# Designing an antibody against a sigma-70 region 2 protein

The target is an RNA polymerase sigma-70 region 2 domain-containing protein from bacterium HR14, and the binder is an antibody Fv.

Target sequence: MDIGVELLETLERLFERAKRICLKKGLNEQDAEDCAAEVRLHLLLHLQRGGLISYAYFLHVLRGCLADFWNSQLPTVPLEVADLCGGGSHSPSWN

Starting design: VH: QVQLQESGPGLVKPSQTLSLTCTVSAYSSSSGVFWNWIRQHPGKGLEWIGYINNNGNTIYNPSLKSRVTISRDTSKNQFSLKLSSVTAADTAVYYCAREDVLTDIDSWGQGTTLTVSS VL: DIQMTQSPSSLSASVGDRVTITCRASQNIYSRLAWYQQKPGKVPKPLIYSASYLQSGVPSRFSGSGSGTDFTLTISSLQPEDVATYFCHQFNPYSSTFGAGTKLELK

Modelled complex:
């Protein structure tokens, strides 16, 4: 798929916007850049499938990438510590 | 767009377990959604109770965690709150709310009043 | 735990006044702050997300600013329908905290 110069420039502007939003949400520089790069990749693939990019669609993609980051930040408790941390900030209630 | 509606008993006796359900119309969650329970005591501010996310993980307010269980039934587009051993201090309006990682809480239920009285 | 200190607890202002309400976080929350409006007898309504972005349908006289620990909600020209209690709200994956609220009344 061939992407025009104007669309590539749009992807770079949206990368910078995504990075700024991630930084405002508290991601460090590297994580913000990684999240923004993931957004750019999703948008590029969408364009290659003939899709259109609206600001609403950009936010939809950014929401997903940022959510993946936050879900990866939830506590992981080593097995040898699990009993010590039971009843802490995470409840294993599933139903 | 997304609408939430709480349902529950209205009146509960001390020491009983409160059970509330939130029904979410047009369940169209994307990743990064957090389903919250929040309460407001008479004439006071808002107190966060806890959430359940789209992965089923729960996090609770530390001051309430020993008495709180939040669960979901994705087949019915519902999530529920159980609060055990209630006292008069648990009298409040209870809200369910949808929170999105980008737009924060963007939808509130209508609220349901729970009164704890002997 | 993140404590949110909201001030003032109440204030009175006249129609047309510029109103400023502040919220201070006990630690850096970056821009993870929202503002909500609750009119008497009504449910809270979203106003501002991510410290400074207007929620859909919110009048442009409302604005939010700040980052880190100090945040401000501003009403540029108070209208009668803006009589309400205003709450700030902080969220992260581990906790959520509301300010105690600011009750805004007309003089």
């Amino acid at each position: 798929m061939d992407i025009g110069v104007e669309l590539l420039e749009t992807l770079e502007r949206l990368f910078e916007r995504a990075k700024r939003i991630c930084l405002k949400k508290g991601l460090n520089e590297q994580d913000a850049e990684d999240c923004a790069a993931e957004v750019r990749l999703h948008l590029l693939l969408h364009l290659q499938r003939g899709g259109l990019i609206s600001y609403a669609y950009f936010l939809h993609v950014l929401r997903g990438c940022l959510a993946d980051f936050w879900n990866s930040q939830l506590p992981t408790v080593p097995l040898e510590v699990a009993d010590l941390c039971g009843g802490g900030s995470h409840s294993p209630s599933w139903n | 767009q997304v609408q939430l509606q709480e349902s529950g008993p209205g009146l509960v006796k001390p020491s009983q377990t409160l059970s509330l359900t939130c029904t979410v119309s047009a369940y169209s969650s994307s990743s990064g959604v957090f389903w919250n329970w929040i309460r407001q005591h008479p004439g006071k501010g808002l107190e966060w109770i806890g959430y359940i996310n789209n992965n089923g993980n729960t996090i609770y307010n530390p001051s309430l965690k020993s008495r709180v269980t939040i669960s979901r039934d994705t087949s019915k587009n519902q999530f529920s709150l159980k609060l055990s051993s209630v006292t008069a201090a648990d009298t409040a309006v209870y809200y369910c709310a949808r929170e999105d990682v980008l737009t924060d809480i963007d939808s509130w239920g209508q609220g349901t009043t729970l009164t704890v009285s002997s | 735990d993140i404590q949110m200190t909201q001030s003032p607890s109440s204030l009175s202002a006249s129609v047309g006044d510029r109103v400023t309400i502040t919220c201070r976080a006990s630690q850096n929350i970056y821009s993870r702050l929202a503002w909500y409006q609750q009119k008497p007898g009504k449910v809270p309504k979203p106003l501002i997300y991510s410290a400074s972005y207007l929620q859909s349908g919110v009048p442009s006289r409302f604005s939010g600013s700040g980052s880190g620990t100090d945040f401000t909600l501003t009403i540029s020209s108070l209208q009668p329908e803006d009589v309400a209690t205003y709450f700030c709200h902080q969220f992260n994956p581990y906790s959520s905290t509301f300010g105690a609220g600011t009750k805004l009344e007309l003089k």

The site takes in helical Lys24 and Lys25, the loop residue Gly26, a helical stretch from Leu59 to Gln73, and the loop residues Leu74 and Pro75. Binder residues are always marked heavy or light and numbered sequentially along each chain; all others are the target's. Every structure and binding effect here is a model's prediction, not an experimental finding.

## Mutant 1

Problem: Is the mutant with heavy G32Y and heavy T58V predicted to bind less well than the starting design?

Solution: No, better binding is predicted. In CDR-H1, heavy Gly32 only grazes Ala67, whereas tyrosine rests against Arg63, plausibly because a flat ring suits arginine's long side chain. Heavy position 58 goes from no steady contact to brushing Asp83. The pose shifts, bringing light Arg32 and light Pro93 against Trp94 and letting the light Ser50 backbone hydrogen-bond to Lys24. Neither substitution can take sole credit, and both enter the working design.

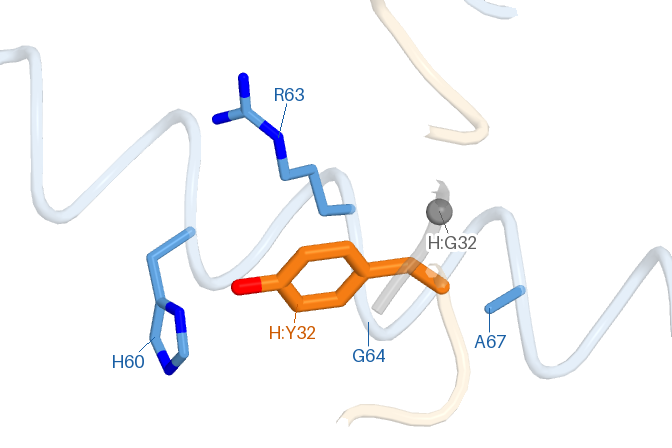
Heavy G32Y near Arg63 and Ala67, with the old side chain gray, the new one orange and target residues blue. These views use one predicted model apiece and draw its polar contacts as dashes; only those that persist from model to model count as bonds in the text.

## Mutant 2

Problem: What is the net effect on predicted binding when the working design takes light Y53R and light Y94D?

Solution: A large predicted loss. Light Tyr53 lies against Lys24, while light Tyr94 hydrogen-bonds to the Gln73 backbone and touches Pro75, Gly87 and His90. The mutant has no reliable pose, so its contacts are unknown, though arginine beside Lys24 may be repelled. Both substitutions are dropped.

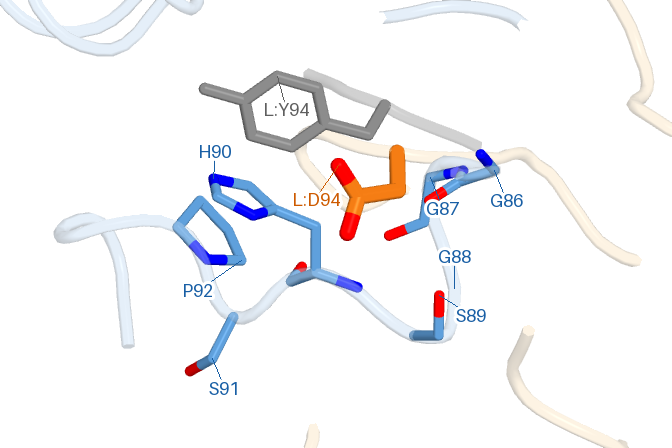
Light Y94D, overlaid on the earlier pose, beside target residues Gly86 to Pro92.

## Mutant 3

Problem: Would you expect heavy D100E with heavy L102V to loosen the binder's hold?

Solution: Yes, the predicted hold loosens sharply. In CDR-H3, heavy Asp100 forms a salt bridge with Arg63, and heavy Leu102 nestles against Leu59 and Arg63 while its backbone bonds to Lys25. The mutant cannot be placed with confidence. Glutamate keeps the charge and valine stays nonpolar, so length or shape may matter here. Neither is kept.

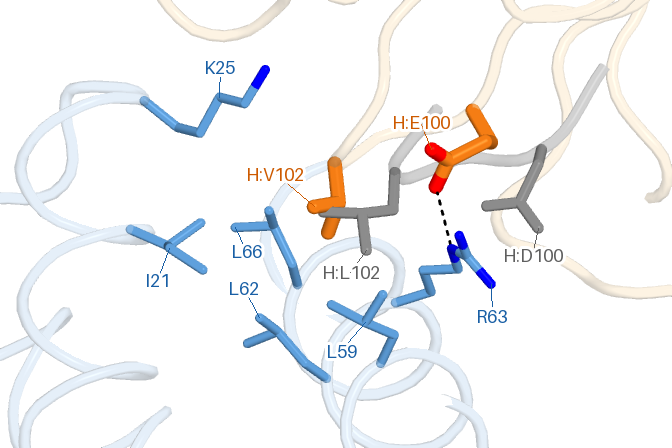
Heavy L102V and heavy D100E near Lys25, Leu59 and Arg63.

## Mutant 4

Problem: How do light Y30N and light Y94N affect recognition of the target?

Solution: Predicted recognition improves. In CDR-L1, light Asn30 keeps the tyrosine's contact with Gly26 but gives up Asn95. In CDR-L3, light Asn94 preserves the hydrogen bond to the Gln73 backbone while leaving Pro75, Gly87 and His90. Heavy Ile59 gains contact with Leu74, and light Arg32 leaves Trp94. Small amides apparently suffice at these positions, although the contacts do not clearly explain the gain. Both join the working design.

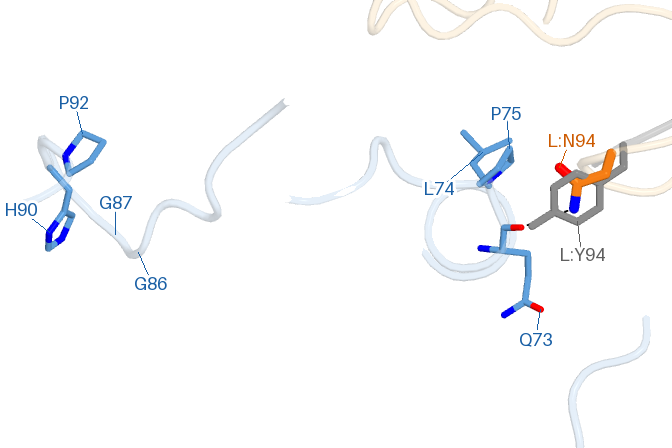
Light Y94N near Gln73, Pro75, Gly87 and His90.

## Mutant 5

Problem: Is weaker binding predicted for light S31D with light P93N?

Solution: Yes, much weaker binding is predicted. Light Ser31 sits against Lys24, their backbones hydrogen-bonded, and light Pro93 leans on Trp70 and Gln73. No dependable pose emerges for the mutant. An acid near lysine looks attractive, but it may disturb that close backbone fit, or losing proline may slacken CDR-L3. The working design stands.

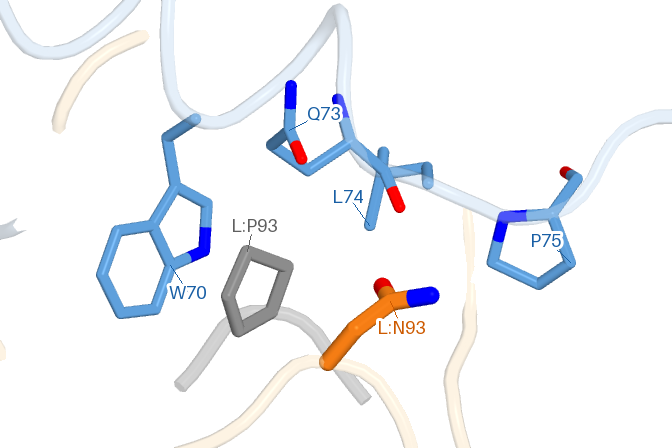
Light P93N, overlaid on the earlier pose, near Trp70 and Gln73.

## Mutant 6

Problem: What is the net effect of heavy D100N and light N94R?

Solution: A large net loss is predicted, with no trustworthy pose. Asparagine lacks the charge that pairs heavy Asp100 with Arg63. Arginine, meanwhile, puts a long cation where light Asn94 bonds to the Gln73 backbone. Either could be responsible, and both are discarded.

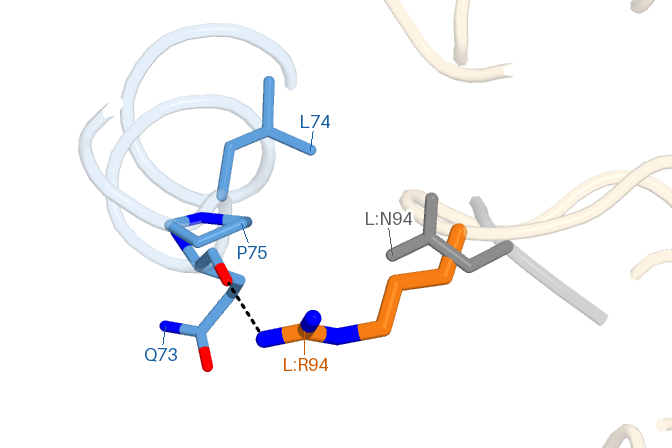
Light N94R near Gln73, Leu74 and Pro75.

## Mutant 7

Problem: Would you expect heavy Y32E with heavy I59M to loosen the hold?

Solution: Yes, the modelled hold is far looser. Heavy Tyr32 covers Arg63, and heavy Ile59 in CDR-H2 meets Leu74 and Pro75; the mutant's placement is uncertain. Glutamate could in principle pair with Arg63, but the ring's broad surface may be worth more. Flexible methionine may also fit less well than branched isoleucine. Neither carries forward.

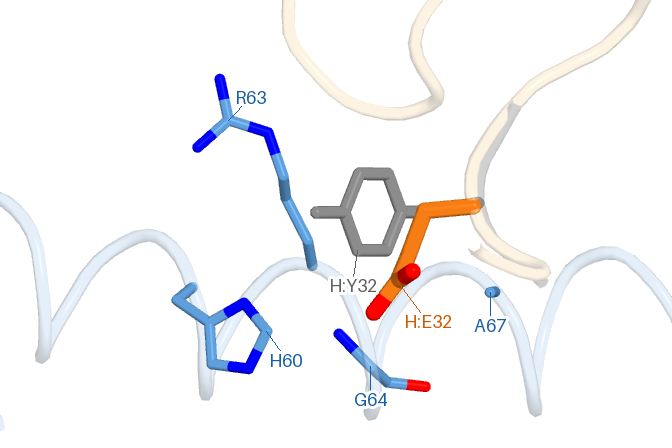
Heavy Y32E, overlaid on the earlier pose, near His60, Arg63 and Ala67.

## Mutant 8

Problem: How well is the target recognised after heavy L102V and light S31I?

Solution: Predicted recognition suffers badly, and the pose is unresolved. Valine shortens the side chain that reaches Leu59, while isoleucine adds branched bulk where light Ser31 meets the Lys24 backbone. Both changes could spoil a close fit, so the working design is unchanged.

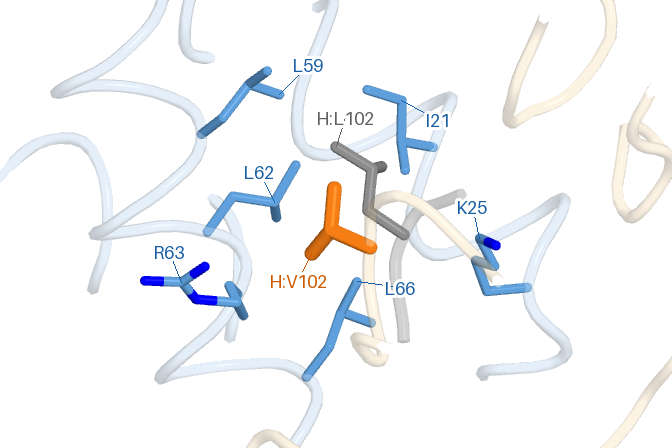
Heavy L102V near Leu59, Leu62, Arg63 and Leu66.

## Mutant 9

Problem: Is the mutant with heavy F34Y and light F91L expected to bind less well than the working design?

Solution: No, it is expected to bind better. Both phenylalanines contact Trp70. Heavy Tyr34 keeps that contact and also touches and hydrogen-bonds to Asn71, as its added hydroxyl would allow. Light Leu91 only skims Trp70. The pose shifts, the heavy Ser31 backbone bonds to Asn71, and heavy Leu102 reaches Leu66. The new polar contacts are a plausible cause, but the substitutions are not tested apart. Both enter the working design.

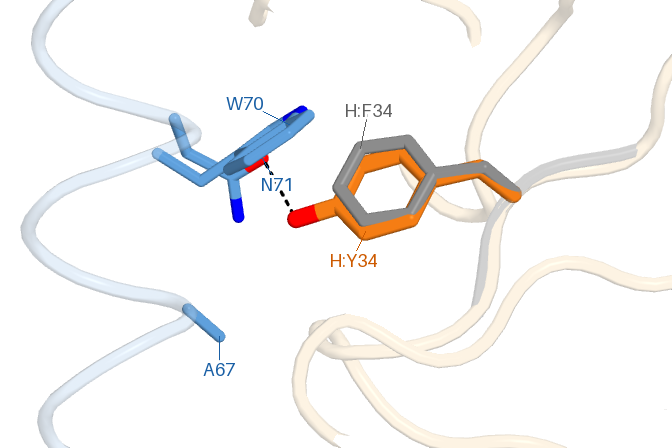
Heavy F34Y near Ala67, Trp70 and Asn71, with the old binder overlaid on the new pose.

## Mutant 10

Problem: What is the net effect of heavy Y51N and heavy L102V?

Solution: A large computed loss. Heavy Tyr51 hydrogen-bonds to Trp70, whereas the shorter asparagine makes no lasting contact. Heavy Val102 retains the backbone bond to Lys25 and the contact with Arg63, but trades Leu59 and Leu66 for Leu62. In the shifted pose, heavy Tyr34 leaves Trp70 and the heavy chain's hydrogen bonds to Asn71 vanish. Reach seems to matter, and both substitutions are dropped.

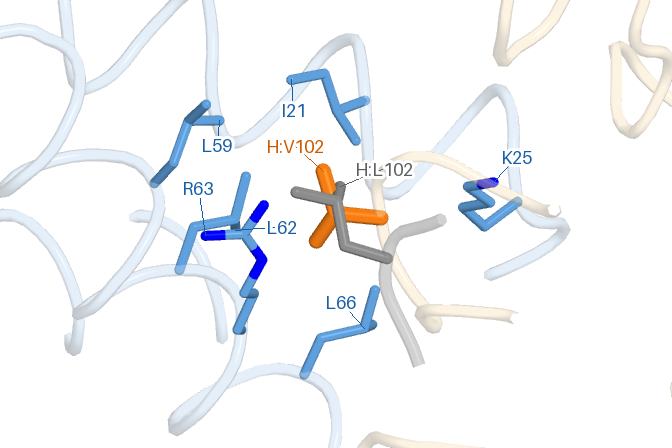
Heavy L102V near Lys25, Leu59, Leu62 and Leu66.

## Mutant 11

Problem: Would you expect heavy D104A with light S31T to loosen the hold?

Solution: Yes, it is predicted to loosen greatly. Alanine removes the salt bridge between heavy Asp104 and Lys25. Light Thr31 still bonds to the Lys24 backbone, but loses serine's backbone-to-backbone pairing and packing. Also gone are the backbone bonds from light Ser50 to Lys24 and heavy Ser31 to Asn71, and the contact of heavy Leu102 with Leu59. A weakened grip on the lysines is a likely cause. Neither substitution stays.

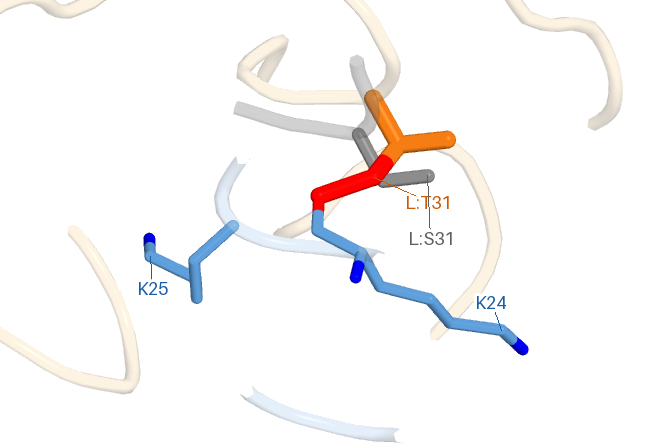
Light S31T beside Lys24 and Lys25.

## Mutant 12

Problem: What do heavy Y34E and heavy V101P do to recognition?

Solution: Modelled recognition falls steeply. Heavy Glu34 loses the tyrosine's contacts with Trp70 and Asn71. Heavy Pro101 keeps valine's backbone bond to Lys25 and its contact with Leu66, but leaves Arg63 and Trp70. As the pose shifts, heavy Tyr32 gains Gly64 and Ala67 and heavy Leu102 gains Leu62, while further hydrogen bonds to Lys24, Lys25 and Asn71 break. The added packing apparently cannot compensate, and both are set aside.

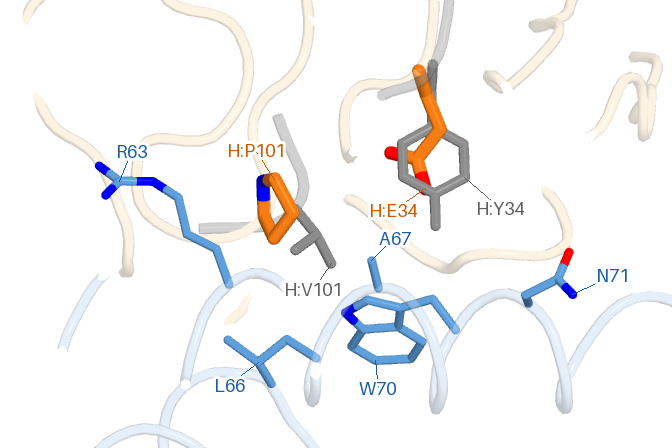
Heavy V101P and heavy Y34E near Arg63, Leu66, Trp70 and Asn71.

## Mutant 13

Problem: Is weaker binding expected from heavy Y27K with light L91Y?

Solution: Yes, far weaker binding is expected. Heavy position 27 has no steady target contact before or after. Light Tyr91 presses on Trp70, which leucine only skims, and adds a hydrogen bond to Lys25; the pose also shifts. These contacts do not explain the loss, and neither substitution is retained.

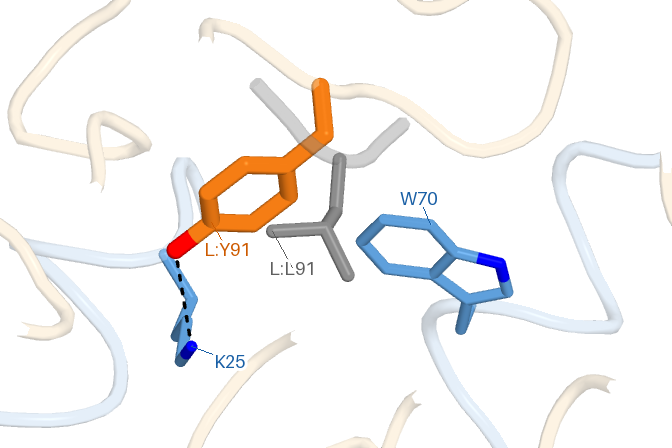
Light L91Y near Lys25 and Trp70.

## Mutant 14

Problem: What is the net effect of heavy N54P and heavy N55G?

Solution: A large net loss is predicted. Heavy Asn54 makes no steady contact and heavy Asn55 merely brushes Asn71, while neither replacement engages the target. Yet the pose moves and heavy Ser31 loses its bond to Asn71. Proline and glycine may reshape CDR-H2 and so disturb its neighbours. The working design stands.

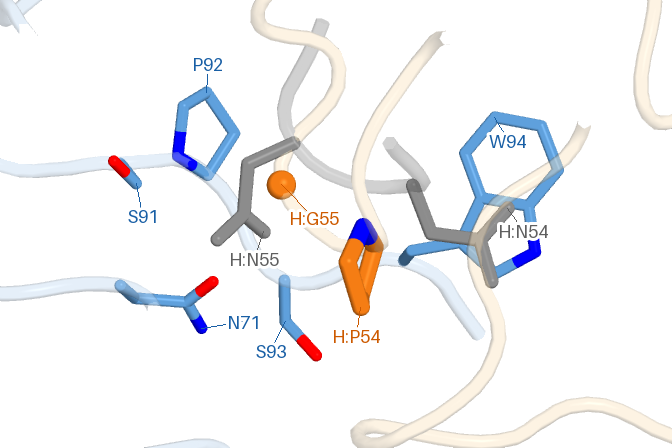
Heavy N55G and heavy N54P, shown with Asn71 and Ser91 to Trp94.

## Mutant 15

Problem: Would you expect heavy L102E with light P93I to loosen the hold?

Solution: Yes, the expected hold is much looser, and no convincing pose is found. Glutamate brings a charge to where heavy Leu102 meets Leu59 and Leu66, which may be costly despite nearby Arg63. Isoleucine removes the rigid light Pro93 ring from beside Trp70 and Gln73. Both are discarded.

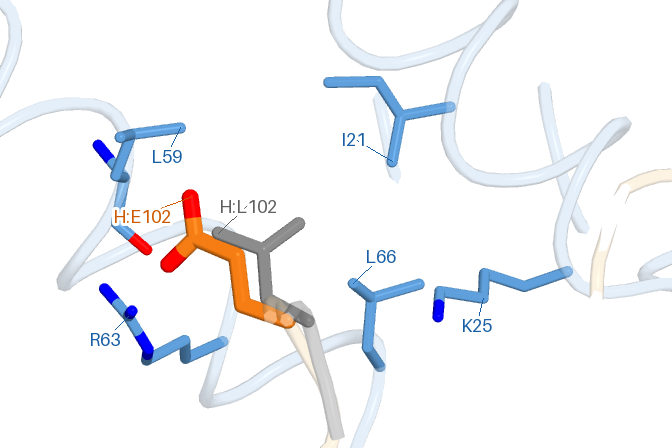
Heavy L102E, overlaid on the earlier pose, near Leu59, Arg63 and Leu66.

## Mutant 16

Problem: How do heavy S29E and heavy L102Y affect recognition?

Solution: Predicted recognition suffers heavily. Heavy position 29 has no steady contact in either form. Heavy Tyr102 keeps Leu59, Arg63 and the backbone bond to Lys25, but exchanges Leu66 for Ile21. The pose shifts, parting heavy Ser31 from Asn71 and light Arg32 from Trp70. The ring may be too large for leucine's place, although the glutamate may also contribute. Neither is kept.

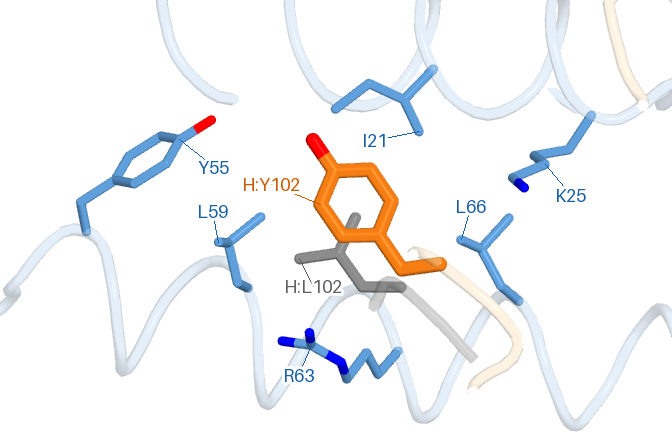
Heavy L102Y near Ile21, Lys25, Leu59 and Leu66.

## What the target wants

The best design is mutant 9, which carries heavy G32Y, F34Y and T58V with light Y30N, F91L and Y94N. Its interface is confidently modelled, and it is predicted to bind far better than the start.

Final design: VH: QVQLQESGPGLVKPSQTLSLTCTVSAYSSSSYVYWNWIRQHPGKGLEWIGYINNNGNVIYNPSLKSRVTISRDTSKNQFSLKLSSVTAADTAVYYCAREDVLTDIDSWGQGTTLTVSS VL: DIQMTQSPSSLSASVGDRVTITCRASQNINSRLAWYQQKPGKVPKPLIYSASYLQSGVPSRFSGSGSGTDFTLTISSLQPEDVATYFCHQLNPNSSTFGAGTKLELK

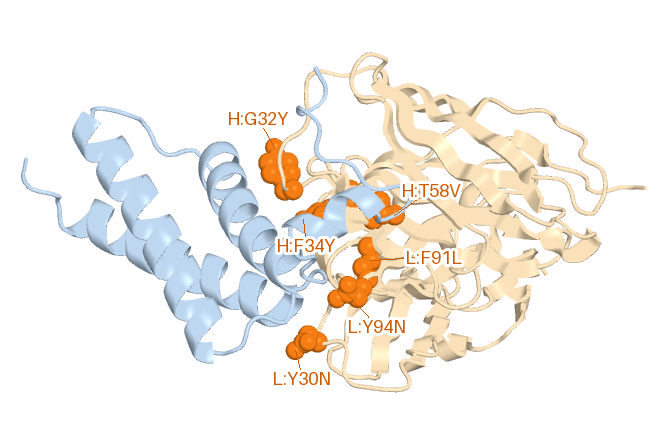
The final complex, with the target pale blue, the binder pale orange and side chains that differ from the start as orange spheres.

The predictions favor a CDR-H3 with aspartates at heavy 100 and 104 to pair with Arg63 and Lys25. Between them, medium-sized nonpolar heavy Val101 and heavy Leu102 together cover Leu59, Arg63, Leu66 and Trp70. The predictions also favor tyrosines at heavy 32 against Arg63, heavy 34 against Trp70 and Asn71, and heavy 51 bonding to Trp70, with heavy Ile59 on Leu74 and Pro75.

On the light chain, they favor a small serine at 31 against the Lys24 backbone, tyrosine at 53 on that lysine, proline at 93 by Trp70, and neutral asparagines at 30 and 94 facing Gly26 and Gln73.

Since every substitution comes paired, the warnings are inferences. The predictions argue against resizing or charging heavy Leu102, altering the CDR-H3 aspartates, replacing light Ser31 or light Pro93, charging light position 94, swapping the heavy contact tyrosines for acids, or putting proline and glycine at heavy 54 and 55.